Side-chain substitutions in a minibinder against a DUF305 domain-containing protein

The target was a DUF305 domain-containing protein from Moraxella, possibly a single domain of it. The starting site lay along its N-terminal helix and the following loop, where basic residues give way to a hydrophobic stretch.

Target sequence: MINQRSKCKQTVIKAVKYLFIGSVMAGGLTGCSQTDEPSGTIKQSRPNKFSDDYHQSYAQIIQELGQTIQNQSLSTDINHQFVSTMLNHQQAAVMMAYVQLKFGSDKQALNIAQRSIDIQQAQMAWMRQWLANDALTHERTEQSPHLAFNGYESYDTQTLITAANSQTADKVFIHLMQMHQLQAIHMAEQALEMGLDAEVAALAEDIIITQTTELKALQNWLHDAD

Starting binder, a helical design of 84 residues: NRLDENPPLRARFEALQEEMRVIFEMLAPMLMPEDRRELKERFEEFASPESTEEFVRENEGAPDEEFFARYRQRFVDMVVNTLQ

At the outset, binder helices 1 and 4 gathered around target V12, V16 and F20, while E34 and D35 of binder helix 2 paired with the basic patch formed by target R5 and K9. All structures and effects on binding were computed, and none was measured experimentally. Each round altered the best design so far, called the reference, and substitutions were carried forward only where stated.

1. The I23→V, V76→I, L83→E variant was predicted to bind the target worse than the starting design. In the reference, I23 of helix 1 lay against target L19 and F20. On helix 4, V76 touched target K17 and I21, while L83 met target K9, V12 and I13 and made a backbone hydrogen bond to that lysine. The variant could not be placed reliably. A charge beside hydrophobic residues was a plausible cost, although no substitution was tested alone.

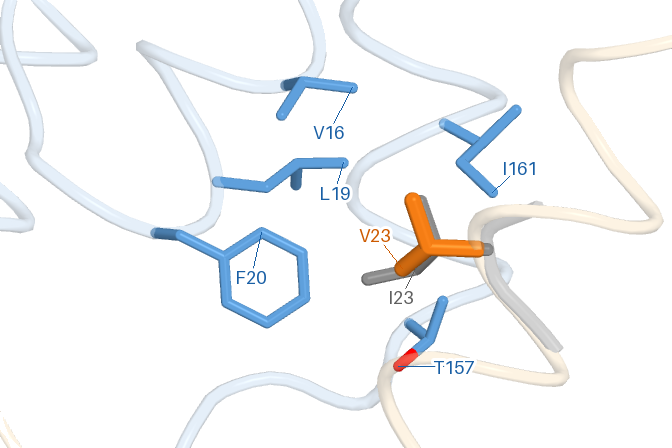
I23→V is overlaid on the reference pose near target V16, L19 and F20, with the old side chain gray, the new one orange and target residues blue. These views use one predicted model apiece and draw its polar contacts as dashes; a bond that most other predictions lack is treated as absent in the text.

2. A15→H, when placed in the reference, favorably shifted predicted binding. The alanine, on helix 1, had made no lasting contact, whereas histidine rested on target I185 and hydrogen-bonded to target E189. The binder also moved, bringing its P8 to target E193 and its E18 to target L182 and Q219. The longer, polar side chain apparently helped anchor helix 1 on a second surface, and it was retained.

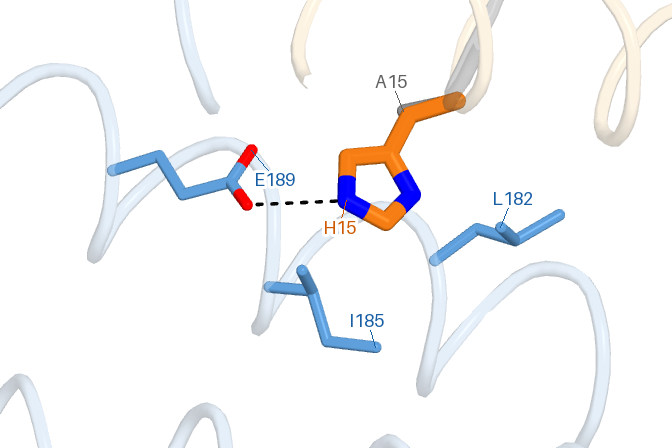
A15→H is shown near target L182, I185 and E189, with the old binder overlaid on the new pose.

3. The sequence containing P8→K, R36→N and V79→F bound the target more loosely in the model. K8 on helix 1 gained a salt bridge to target E193, but position 36 on helix 2 lost one to target D36. F79 on helix 4 touched target V16, as valine had, while binder L27, M30 and L31 lost contacts. The bulkier ring may have displaced them, though its effect was not isolated.

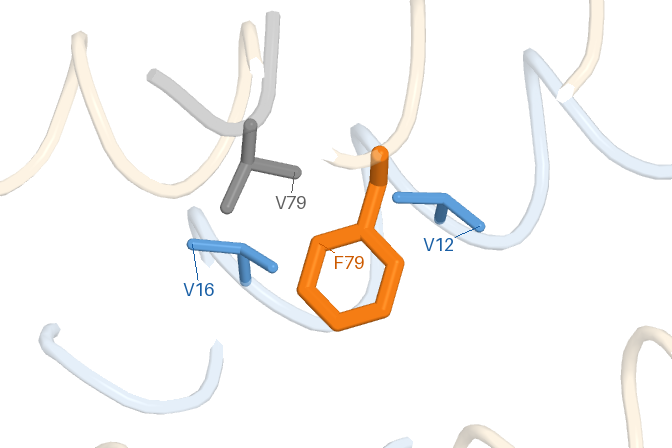
V79→F is shown beside target V12 and V16.

4. The substitution was K40→R, and the binder's computed hold on the target was neither appreciably tighter nor looser. Neither side chain at this helix 2 position engaged the target consistently, so exchanging one positive residue for another presumably mattered little. The reference kept its lysine.

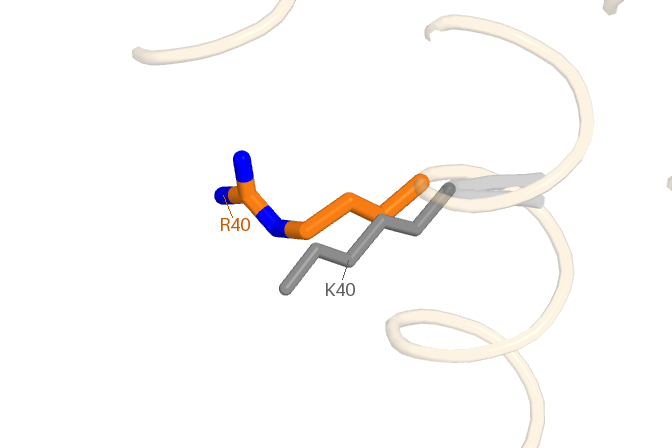
K40→R is shown with no target residue near enough to draw.

5. It seemed from the prediction that M30→F, Q73→F and F75→E together were highly unfavorable to binding. M30, at the end of helix 1, had nestled among target T11, V12, C32 and A163. On helix 4, Q73 had only grazed target I21, but F75 had covered target V16 and F20. No dependable pose emerged for the variant. A carboxylate on that hydrophobic patch, or crowding at position 30, could have been responsible.

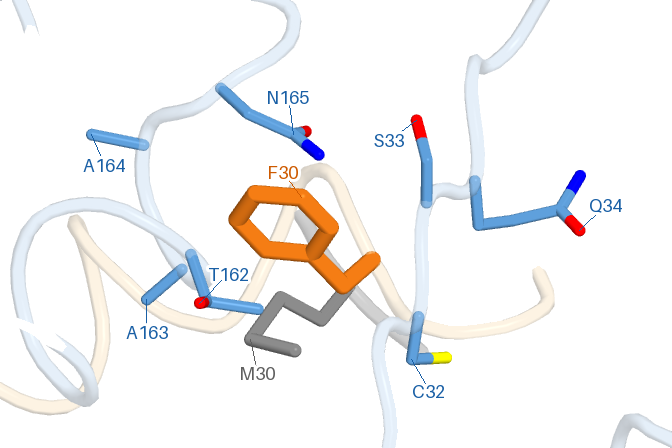
M30→F is overlaid on the reference pose near target C32, A163 and A164.

6. Set against the reference, the P33→R, D35→Q, L83→Q variant was predicted to bind far more weakly. P33 on helix 2 had no regular partner, but nearby D35 had formed salt bridges with target R5 and K9, and L83 had lain against target K9, V12 and I13. The variant's placement was uncertain. Glutamine supplies neither aspartate's charge nor leucine's hydrophobic surface, so two neighboring anchors may have weakened at once.

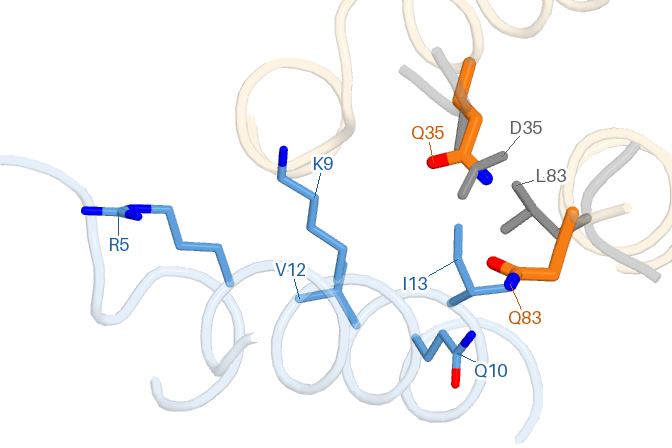
L83→Q and D35→Q are shown with target R5, K9, V12 and I13.

7. The E18→L, V22→F, R72→Q variant was expected to bind the target far better. On helix 1, position 18 moved from target L182 to target L215 and K216, with a backbone hydrogen bond to target Q219. F22 kept valine's contacts with target Q178 and M179 and also reached target L182. On helix 4, Q72 stayed against target F20 but gave up arginine's salt bridge to target E153. Fuller hydrophobic coverage plausibly contributed, although this round could not apportion the credit. All three substitutions entered the reference.

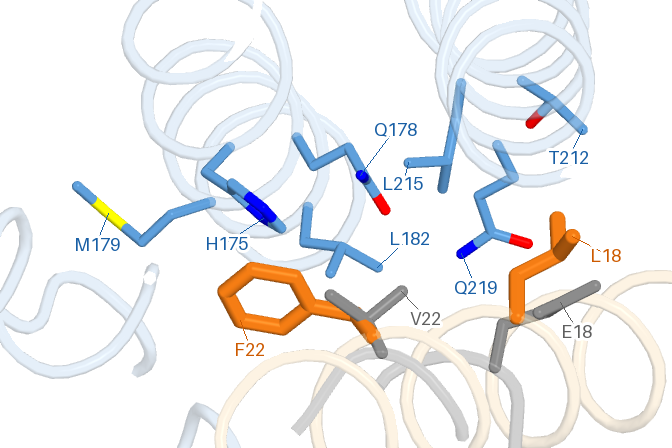
V22→F and E18→L are shown among target Q178, M179, L182, L215 and Q219.

8. L18→D, M26→F and M30→Q, when placed in the reference, shifted predicted binding very unfavorably. All lay on helix 1, where L18 had met target L215 and K216, M26 had met target A163 and H175, and M30 had brushed the region around target V12. The variant found no reliable pose. Lost hydrophobic surface at positions 18 and 30, or a rigid ring replacing flexible methionine at 26, might explain the decline.

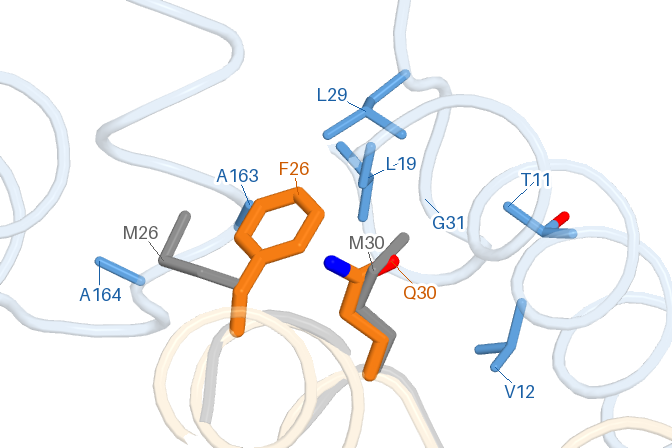
M26→F and M30→Q are overlaid on the reference pose near target T11, V12, A163 and A164.

9. The sequence containing K40→R and Q72→R was computed to bind much more loosely. Position 40 still lacked a steady partner, and position 72 still touched target F20. Elsewhere, binder H15 lost its packing against target T212, binder L16 left target F20, and binder E19 lost its hydrogen bond to the backbone of target I21. Because K40→R had been neutral in round 4, the arginine at 72 was the likelier cause, perhaps through its length or charge.

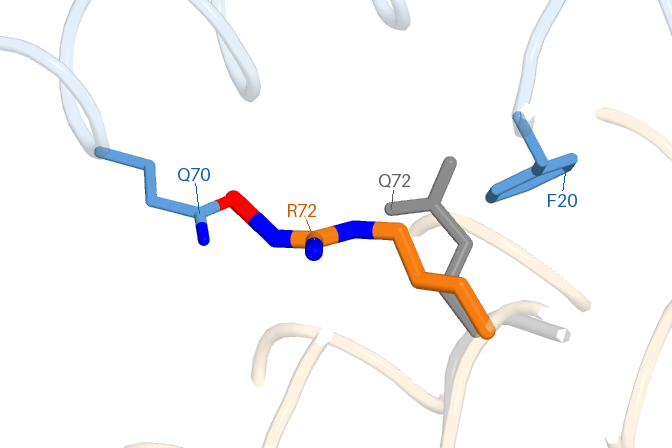
Q72→R is shown near target F20 and Q70, with the old binder overlaid on the new pose.

10. The substitution was D35→N, and the predicted hold on the target became far looser. Aspartate had formed salt bridges with target R5 and K9, whereas asparagine scarcely reached the lysine. Binder M26 also lost target A163 and H175. Since the two side chains are nearly equal in size, this comparison pointed to the negative charge as the important property.

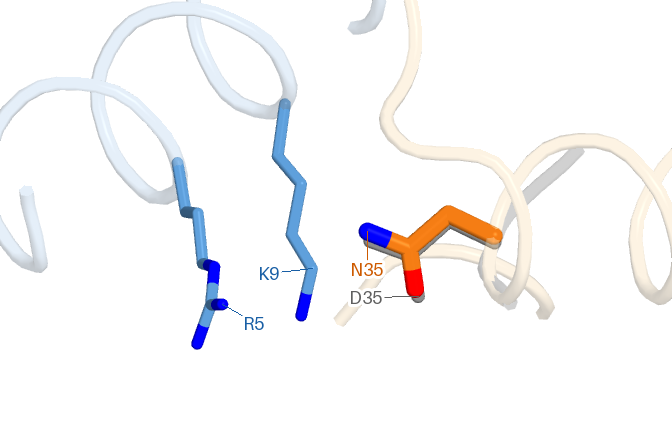
D35→N is shown beside target R5 and K9.

11. It seemed that P29→T, when placed in the reference, was strongly unfavorable to modelled binding. The proline, late in helix 1, had no persistent contact, and threonine only skimmed target Q63. Binder M26 again parted from target A163 and H175. Direct contacts at position 29 did not explain so large an effect.

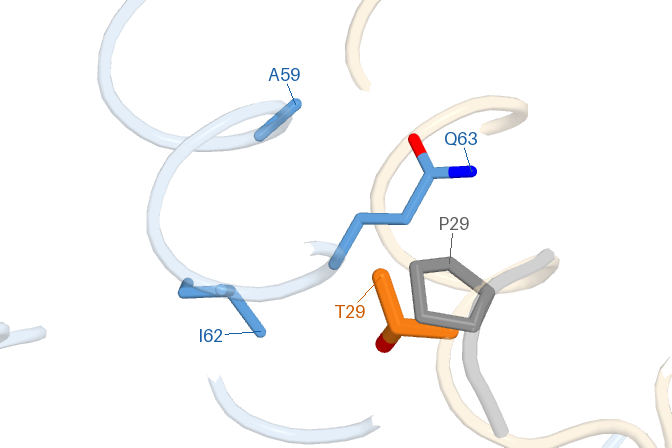
P29→T is shown near target A59, I62 and Q63, with the old binder overlaid on the new pose.

12. Compared with the reference, the L18→I variant was predicted to bind more weakly. Isoleucine preserved the contact with target L215 and the backbone hydrogen bond to target Q219, but no longer touched target K216. These isomers are similarly hydrophobic, which suggested that shape mattered: isoleucine branches closer to the backbone and is somewhat less suited to a helix.

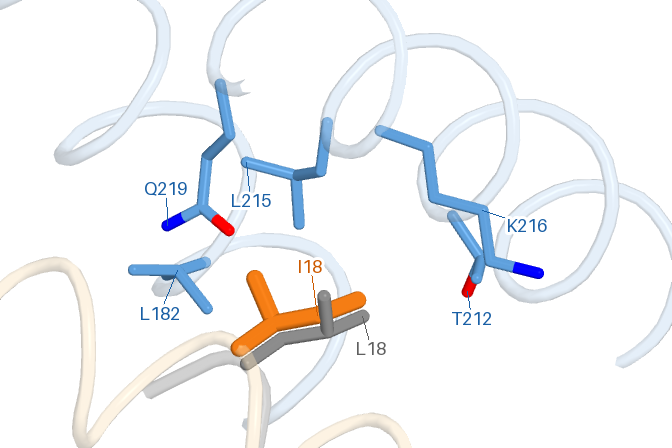
L18→I is shown with target L215, K216 and Q219.

13. The P29→E, Q72→R variant bound the target far worse, according to the prediction. E29 made only a glancing contact with target Q34. R72 remained on target F20 and added a hydrogen bond to its backbone, but binder H15 and L18 lost their hydrogen bonds to target T212 and Q219, respectively. As in round 9, arginine at 72 accompanied losses along helix 1, although this round alone could not separate the two substitutions.

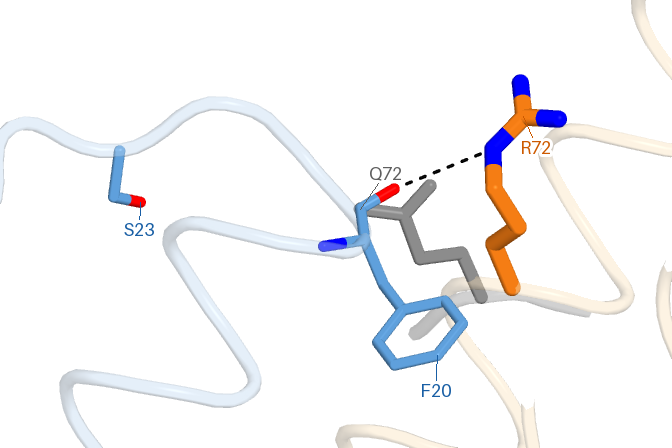
Q72→R is shown beside target F20 and S23.

14. E19→S, when placed in the reference, shifted computed binding sharply for the worse. The glutamate on helix 1 had spanned both target surfaces, touching target F20, I21 and L182 and hydrogen-bonding to the backbone of that isoleucine. With serine the binder moved, leaving position 19 in faint contact with target Q63 and separating binder H15 from target I185 and E189. Serine was probably too short to maintain the link.

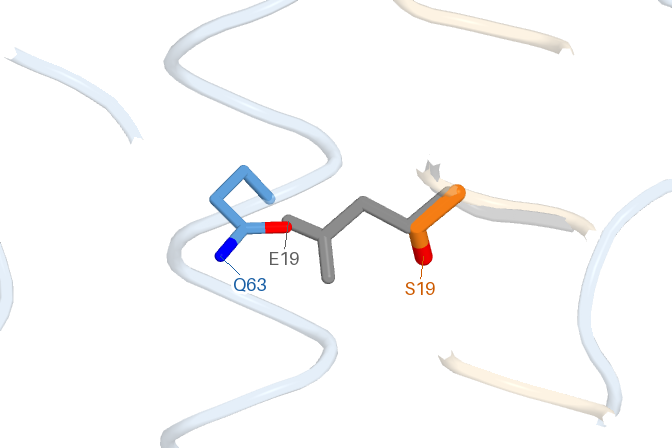
E19→S is shown near target Q63, with the old binder overlaid on the new pose.

15. The sequence containing L18→F and F22→A was predicted to bind much more loosely. F18 lay against target K216 and Q219 but lost target L215. A22 retained only target Q178, giving up target M179 and L182. A ring at position 18 apparently could not replace the one at 22, although either substitution might have done harm.

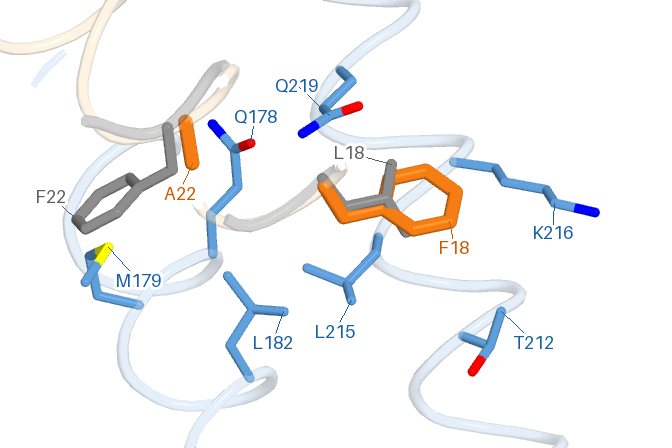
L18→F and F22→A are shown among target Q178, M179, L182, K216 and Q219.

16. The substitutions were M20→L and P29→E, and the modelled hold on the target became tighter. L20 on helix 1 rested on target F20, as methionine had, while E29 formed a salt bridge with target K171 where proline had no partner. Binder H15 and L18 also gained target L182, though some other helix 1 contacts were lost. The new charge pair was an attractive explanation, but leucine could also have contributed. Both were retained, and the result suggested that Q72→R had been the main liability in round 13.

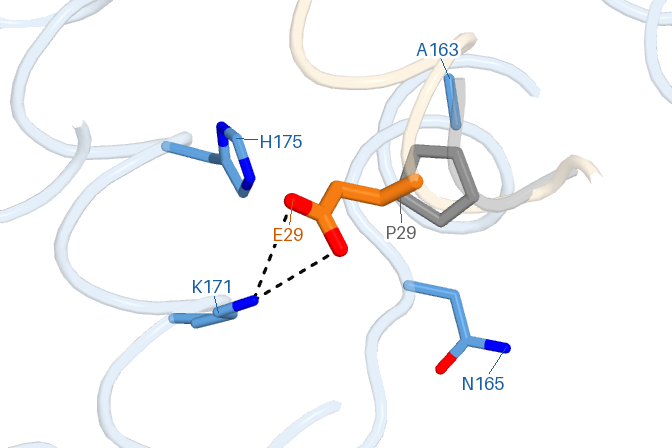
P29→E is shown with target A163, N165, K171 and H175.

17. It seemed that E19→F, E34→I and V79→Y together were very unfavorable to predicted binding. Position 19 exchanged a hydrogen bond to target Y155 and contact with target M179 for packing against target L19 and L182. I34 lost the glutamate's salt bridge to target R5, position 79 moved from target V16 to V12, and the binder as a whole shifted. Added hydrophobic bulk apparently failed to compensate for the lost polar pairings, though the individual effects were unresolved.

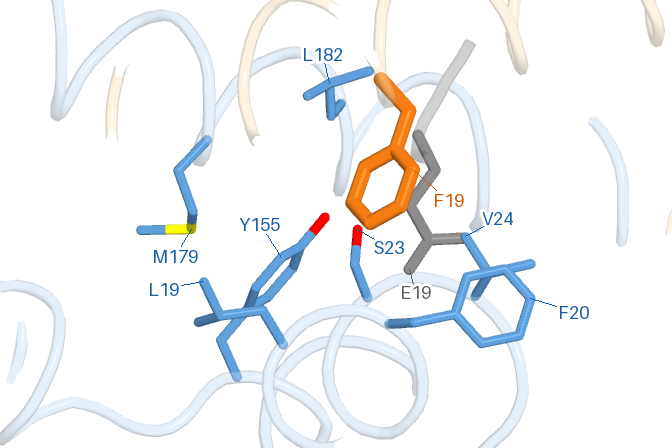
E19→F is shown among target L19, F20, Y155, M179 and L182.

The best design came from round 16 and carried A15→H, E18→L, M20→L, V22→F, P29→E and R72→Q. It was predicted to bind far better than the start, with a confidently modelled interface.

Final binder sequence: NRLDENPPLRARFEHLQLELRFIFEMLAEMLMPEDRRELKERFEEFASPESTEEFVRENEGAPDEEFFARYQQRFVDMVVNTLQ

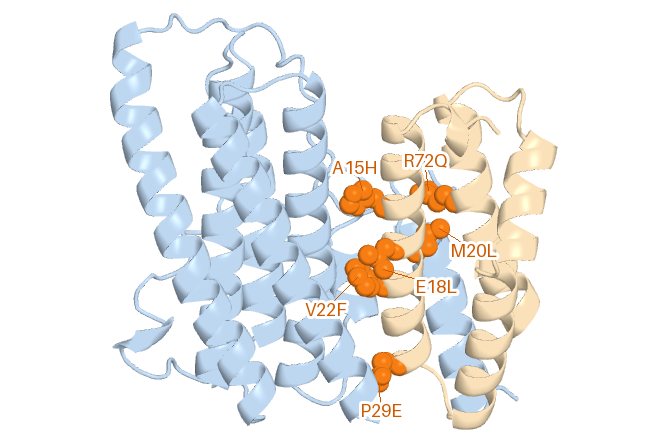
The final complex is shown with the target pale blue, the binder pale orange and the side chains that differ from the start as orange spheres.

Overall, the predictions favored a binder that engaged two target surfaces at once. On the first, hydrophobic binder residues L20, I23, L27, M30, L31, F75, V76, V79 and L83 covered the strip around target V12, V16 and F20. Acidic binder residues E34 and D35 met the adjoining basic patch, with the clearest evidence for the charge at 35. On the second surface, the favored helix 1 offered histidine at 15 to target I185 and E189, leucine at 18 and phenylalanine at 22 to the region around target L182, and methionine at 26 to target A163 and H175. Glutamates at 19 and 29 completed this face by pairing with target Y155 and K171.

The predictions disfavored neutralizing binder position 35, shortening 19 to serine, and placing isoleucine at 18 or threonine at 29. They also preferred glutamine to arginine at 72, beside target F20. Less certainly, because these changes came in groups, they disfavored removing the ring at 22, putting polar residues at 75 or 83, and adding aromatic bulk at 26, 30 or 79.